# Substitutions in a nanobody against the mRNA interferase RelE/StbE

The target is the Pasteurellaceae mRNA interferase RelE/StbE: MTYSLVLSSTFTKMFKRIDIRQGERILAFLLDNIDGCEDPRAHGKQLKGELRDKWSYRIGDYRVLASIDDGVVTVTATEVDHRKQVYKRR

The starting nanobody, numbered sequentially along its chain, is: QVQLQESGGGLVQAGGSLRLSCAASGSIFRKIIFGWYRQAPGKQRELVAVIVKSLTNEADSVKGRFTISRDNAKNTVYLQMDSLRPEDTAVYYCNAITGGGNARRYWGQGTQVTVSS

Predicted structure:
Amino acid sequence: MTYSLVLSSTFTKMFKRIDIRQGERILAFLLDNIDGCEDPRAHGKQLKGELRDKWSYRIGDYRVLASIDDGVVTVTATEVDHRKQVYKRR
Amino acid sequence: QVQLQESGGGLVQAGGSLRLSCAASGSIFRKIIFGWYRQAPGKQRELVAVIVKSLTNEADSVKGRFTISRDNAKNTVYLQMDSLRPEDTAVYYCNAITGGGNARRYWGQGTQVTVSS
């Protein structure tokens, strides 16, 4: 059983504001470690509190927030930003 | 292994348009990030566009003028270049990054784009 990566519209909008070279690094991470993986939780950390249904992946100074749906075997990347800004939205 | 072959370069007047193609062959997995880089004489190679699945982005210097796209049936990636300027003159390289736990980067031979005023 392997998970499919889906990129949300919110992620896509936020991604376009990121430096394109850093964006390439982020996409390479998601492609190499998340899309088609058997255990998307092994690559990230579960968030706490009200966001405990969300997971975070770190790529350099950036974080990708994601939801993992085991029913449809999908990881949805929902947000990406510089680590300070992502944590501000808690 | 991925092989990449660019085509579509040439001489075009400023304000004109050109469409580059990058044919991909070899061990093509569905997990490939494609990109276009360019290198002008005496300058460092710079990333101008990237595509993975349906997500695309273009560098700020070309945003609104260049558009990356792909045709999965033909394993071909395109760079549509509109409103060309003399500063867009460069050798354009197609690039692929494969995944699967052994990320690797592949380059094409490049195609020359020359924009005259």

All structures and binding changes here are computer predictions, with no laboratory measurement behind them.

## CDR2 and CDR3 along the target's helices

The first trial, E58Y in CDR2, comes out behind the parent sequence (the best design so far) in the prediction. Glutamate and tyrosine both only graze target I20, so the ring adds no useful surface. Nearby, binder L55 loses target F11, N57 stops resting against target K16, and A59 leaves target I20. The bulkier side chain probably unsettles its neighbors.

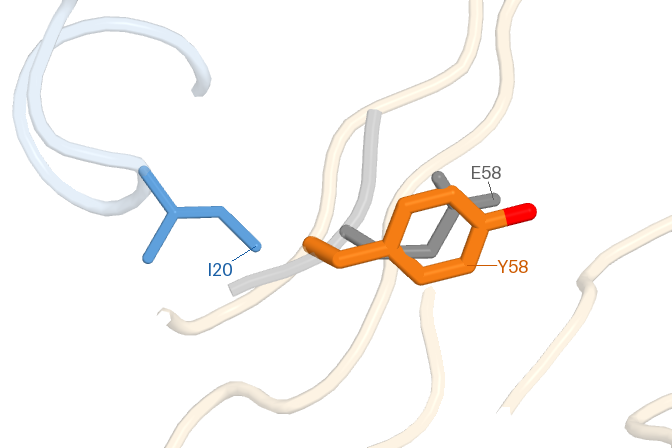
E58Y beside target I20, with the old side chain in gray, the new one in orange and target residues in blue. Dashes in these pictures mark polar contacts in a single prediction; the description keeps to bonds found in a majority of the models.

R105D in CDR3 is expected to reduce affinity. The arginine forms a salt bridge with target E24, whereas the aspartate finds no lasting partner and may be repelled by that acid. The backbone hydrogen bonds from binder G101 and N102 to target D32 also disappear, suggesting that the salt bridge helps position the loop.

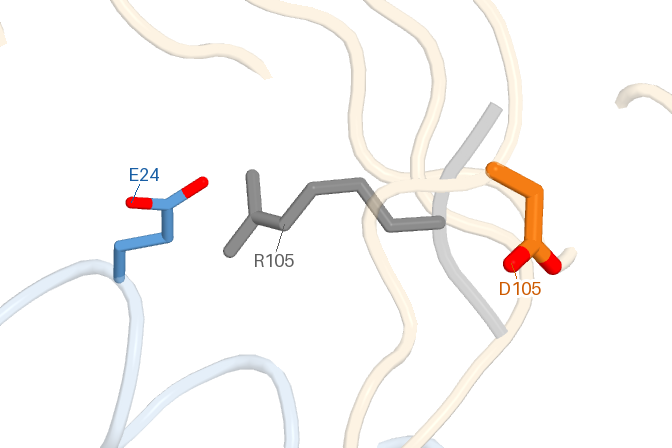
R105D with target E24.

With L55Q, the nanobody is less likely to bind, by the model. This CDR2 leucine nestles among target L7, F11, T12, F15 and L27. Glutamine keeps L7 and hydrogen-bonds to T12, but gives up the rest. The pose shifts, and binder T56 loses its backbone bond to target K16. A polar amide seems a poor exchange for leucine in such a greasy site.

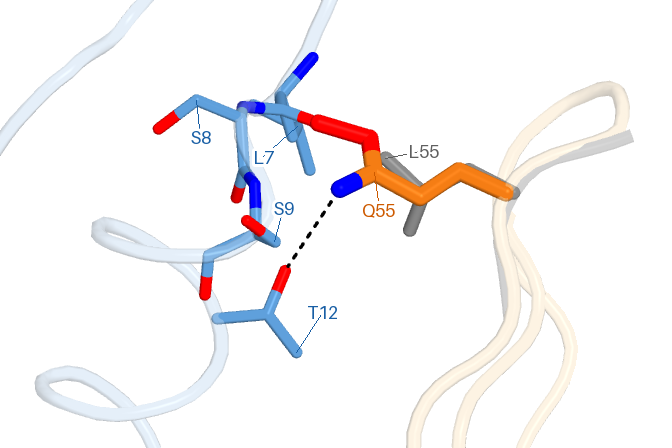
L55Q with target L7, S8, S9 and T12, the old binder laid onto the new pose.

G101S in CDR3 is computed to be unfavorable. The glycine backbone hydrogen-bonds to target D32, while serine makes no consistent contact, and binder N102 loses its own bond to D32. Glycine can adopt backbone angles that strain other residues, and this turn may need them.

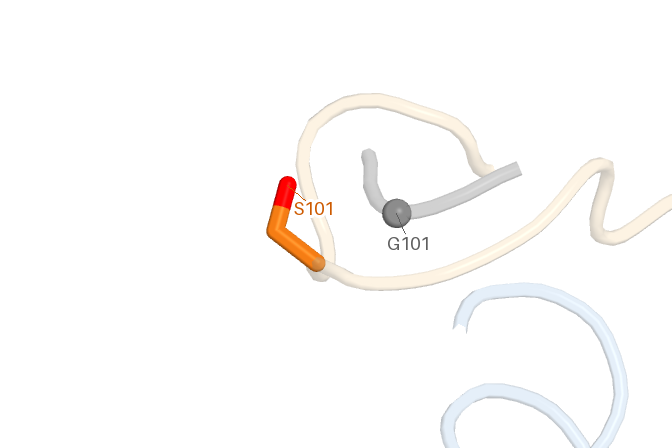
G101S, with the old binder laid onto the new pose.

E58W falls far behind in the prediction. The original glutamate only skims target I20, and with tryptophan the model cannot place the nanobody reliably. That leaves no new contacts to interpret, although the result fits the idea from E58Y that an aromatic ring here disturbs CDR2.

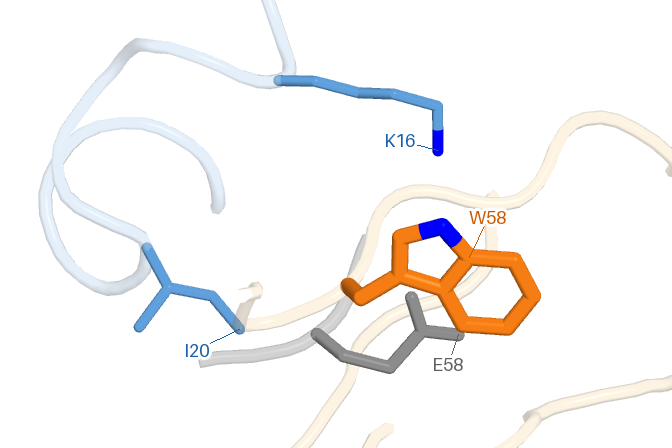
E58W with target K16 and I20, the variant laid onto the parent's pose.

V52R, also in CDR2, is expected to reduce affinity sharply. Valine lies against target L27, and the arginine variant has no dependable binding pose. A plausible reason is that a long, charged side chain would have to give up water to sit on this nonpolar surface.

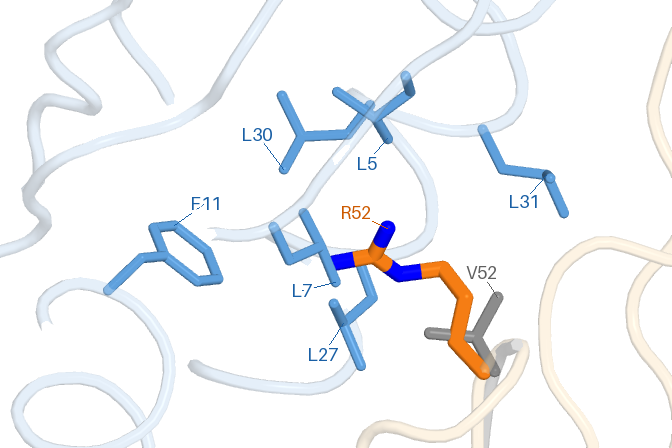
V52R with target L5, L7, F11, L27, L30 and L31, the variant laid onto the parent's pose.

## Loop positions near target L31 and D32

G100N leaves predicted affinity about the same, so the parent sequence stays. The glycine's backbone hydrogen bond to target D32 gives way to a faint contact from asparagine. With no other contacts lost, this CDR3 position appears more forgiving than binder G101 next door.

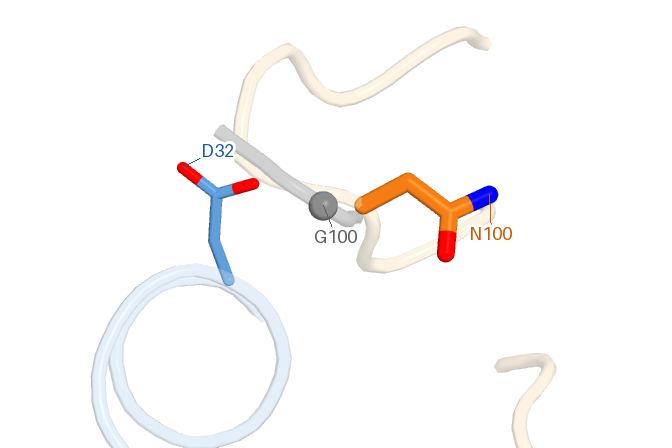
G100N with target D32.

I32V in CDR1 is computed to be roughly neutral and is not kept. Both side chains merely brush target L31, so removing a methyl group changes little at the interface.

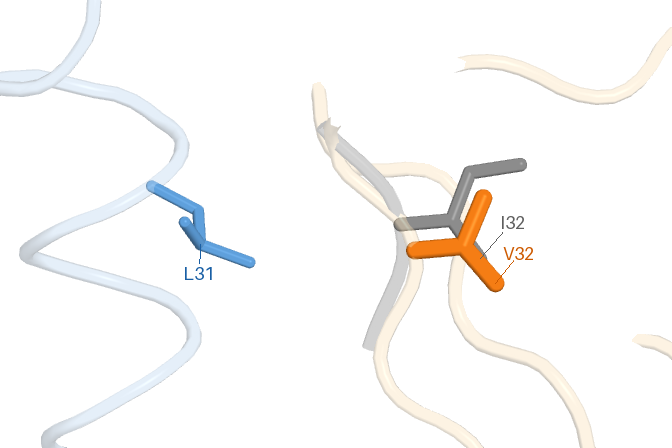
I32V with target L31.

## The CDR2 stretch from 54 to 58

S54D comes out far ahead in the prediction and becomes the parent sequence. Neither serine nor aspartate holds a steady contact with the target, so the changes lie elsewhere. Binder K31 takes over from K53 in hydrogen-bonding to the backbone of target L5, G101 and A103 gain backbone bonds to target D32, and L55 loses target L7. Aspartate often stabilizes turns and might do so here, but the contacts do not establish the cause.

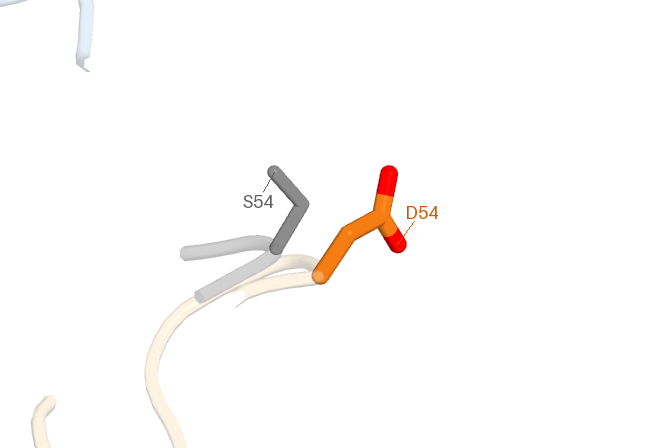
S54D, with no target residue close enough to be drawn.

N57W makes the nanobody much less likely to bind, by the model. In the new parent sequence, asparagine rests against target F15 and K16 and hydrogen-bonds to the backbone of K16 and I18. Tryptophan spreads onto target I18, D19, I20 and G23 but drops the I18 bond. Binder T56 also loses its backbone bond to target K16, and K31 loses its links to target L5 and D35. The extra surface apparently cannot repay those polar interactions.

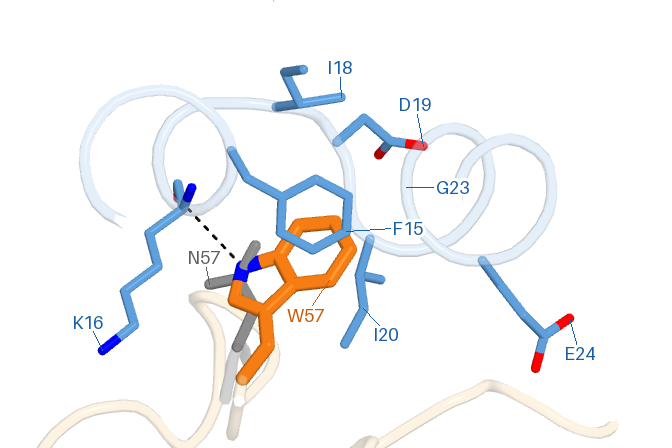
N57W with target F15, K16, I18, D19, I20, G23 and E24.

Tried again with D54 present, E58Y is computed to be strongly unfavorable. Tyrosine still touches target I20 as lightly as glutamate does. Binder L55 gains target L27 but loses F11, and T56 loses its hydrogen bonds to target K16. In both backgrounds, then, the cost seems to fall on neighboring residues.

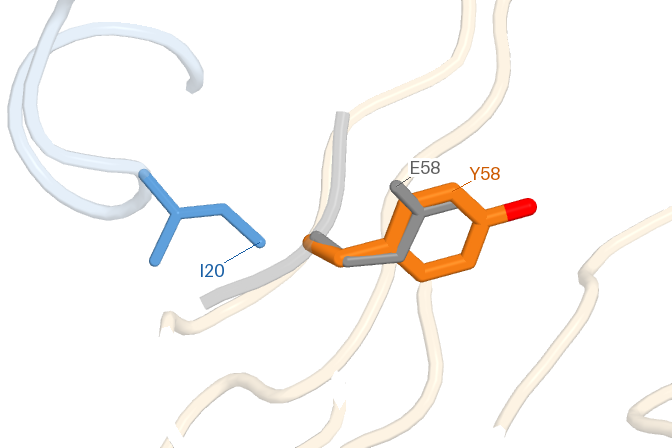
E58Y in the D54 background, with target I20.

## The surface from target A28 to D35

The CDR1 substitution I33V is expected to reduce affinity greatly. Isoleucine covers target L27, A28 and L31, while the shorter valine misses A28. Binder K31 loses its bond to target L5 and its salt bridge with D35, and T56 loses a bond to target K16, although L55 gains target L7 and L27. Unlike at position 32, the methyl group here lies against the target and probably helps seat the nanobody.

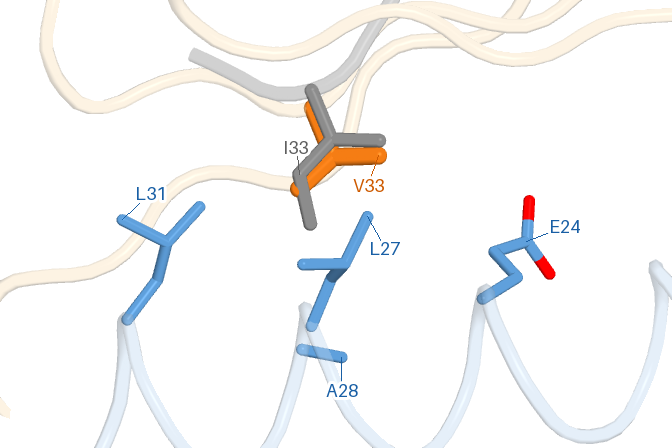
I33V with target E24, L27, A28 and L31.

K53R in CDR2 is computed to be favorable and is carried forward alongside S54D. The lysine has no stable target partner in the parent sequence. Arginine hydrogen-bonds to the backbone of target L5 and forms a salt bridge with D35, taking both roles from binder K31, while L55 regains target L27. The broad guanidinium group, with its several hydrogen-bond donors, may bridge these partners better than a lysine can.

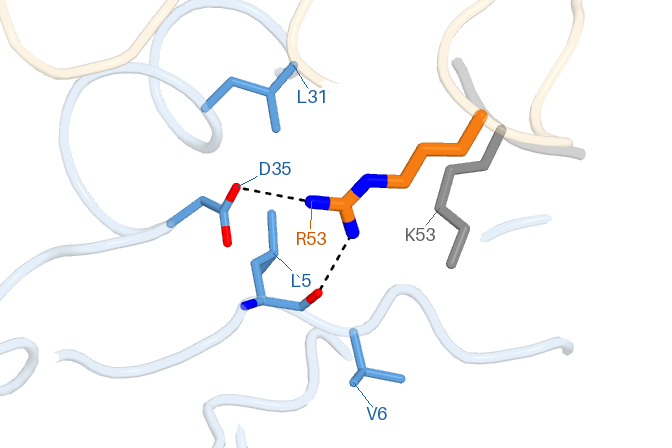
K53R with target L5, V6, L31 and D35.

With A103L in CDR3, the prediction is essentially level, and alanine stays. Alanine touches target D32 and bonds to it through the backbone. Leucine lies against both A28 and D32 of the target, but that bond goes, as do backbone bonds to D32 from binder G101 and N102. Added nonpolar contact may roughly offset the lost hydrogen bonding.

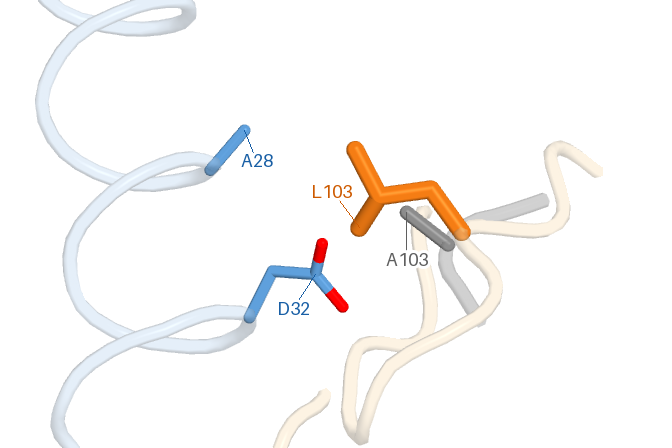
A103L with target A28 and D32.

## The nonpolar face around target L27 and L31

L55I lands far behind the parent sequence in the prediction. Isoleucine keeps target L7, T12 and F15 but misses F11 and L27, both of which leucine reaches. Binder R30 gains a salt bridge with target D35, and G101 loses its bond to the backbone of target D32. These isomers are similarly hydrophobic, so shape is the likely issue: isoleucine branches closer to the backbone. Glutamine also misses F11 and L27, which points to their importance.

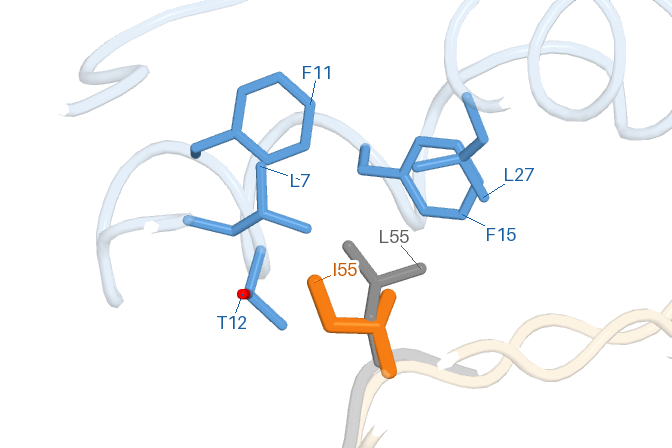
L55I with target L7, F11, T12, F15 and L27.

K31Y in CDR1 is about as likely to bind as the parent sequence, by the model, and is not adopted. With R53 in place, the lysine only grazes target L31 and D35. Tyrosine lies against both, and also touches target L5 and hydrogen-bonds to its backbone. Binder R30 gains a salt bridge with target D35, while G101 loses a bond to target D32. A fuller set of contacts brings no clear predicted gain.

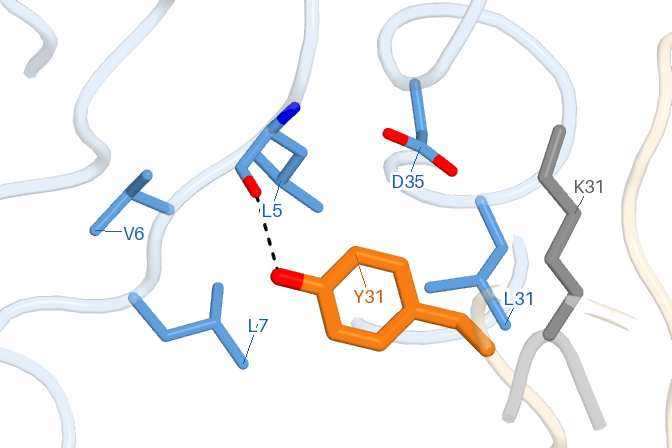
K31Y with target L5, V6, L7, L31 and D35.

G99L in CDR3 is expected to reduce affinity. Glycine sits at the fringe of target L31 and D32, whereas leucine settles onto A28 and L31. Binder K31 gains polar links to target L31 and D35, but G101 and N102 lose backbone bonds to target D32. Replacing glycine may restrict the loop's shape, though similar bond losses with A103L carry no clear penalty, so they are not the whole explanation.

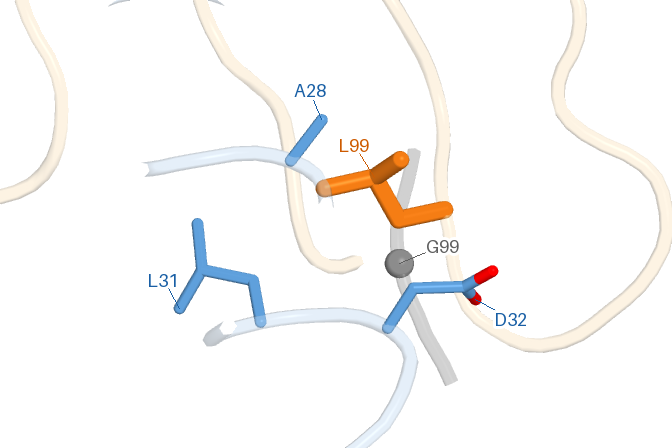
G99L with target A28, L31 and D32.

V52L is expected to enhance affinity and joins the parent sequence. Valine and leucine both contact target L27, and the only gain elsewhere is a hydrogen bond from binder N57 to the backbone of target F15. Leucine may fill the space more snugly and help CDR2 settle. Together with V52R, this suggests that the site accepts a somewhat larger side chain provided it is nonpolar.

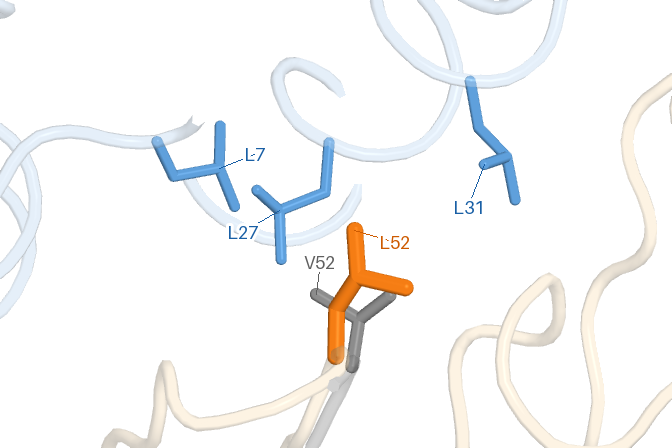
V52L with target L7, L27 and L31.

## The whole interface

The best design overall combines V52L, K53R and S54D, all in CDR2. It comes out far ahead of the starting nanobody in the prediction, with a confidently modelled interface.

Its sequence is: QVQLQESGGGLVQAGGSLRLSCAASGSIFRKIIFGWYRQAPGKQRELVAVILRDLTNEADSVKGRFTISRDNAKNTVYLQMDSLRPEDTAVYYCNAITGGGNARRYWGQGTQVTVSS

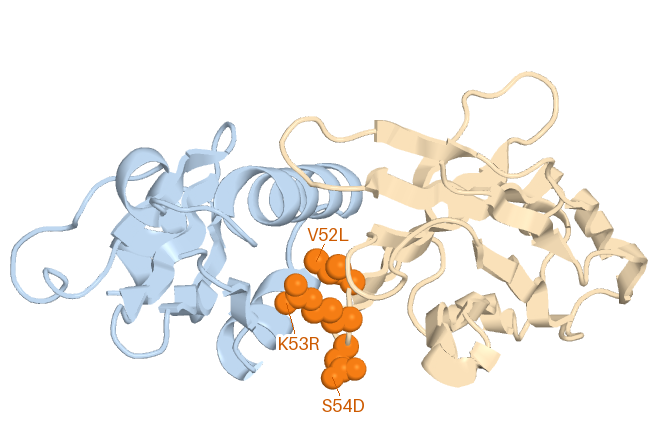
The final complex, with the target in pale blue, the binder in pale orange and side chains that differ from the start as orange spheres.

The predictions favor a closely fitted aliphatic center: binder L55 among target L7, F11, T12, F15 and L27, binder L52 against target L27, and binder I33 across target L27, A28 and L31. Framework residues add support, with L47, V50 and A59 around target I20 and Y37 hydrogen-bonding to target E24, though none of these is varied here.

Around that center, they favor arginine at 53 for target D35 and the L5 backbone, and arginine at 105 for target E24. Asparagine at 57 suits the target backbone around F15 and I18, glycine at 99 and 101 appears to help the CDR3 backbone meet target D32, and aspartate at 54 helps without steady target contact. Positions 31, 32, 100 and 103 tolerate the substitutions tried.

The changes to avoid, by the model, are tryptophan at 57, aromatic rings at 58, arginine at 52, an acid at 105, a shorter side chain at 33, and a polar or differently branched one at 55. Extra contact area alone is a poor guide on this target, where the predictions favor side chains that fit while preserving the surrounding hydrogen bonds.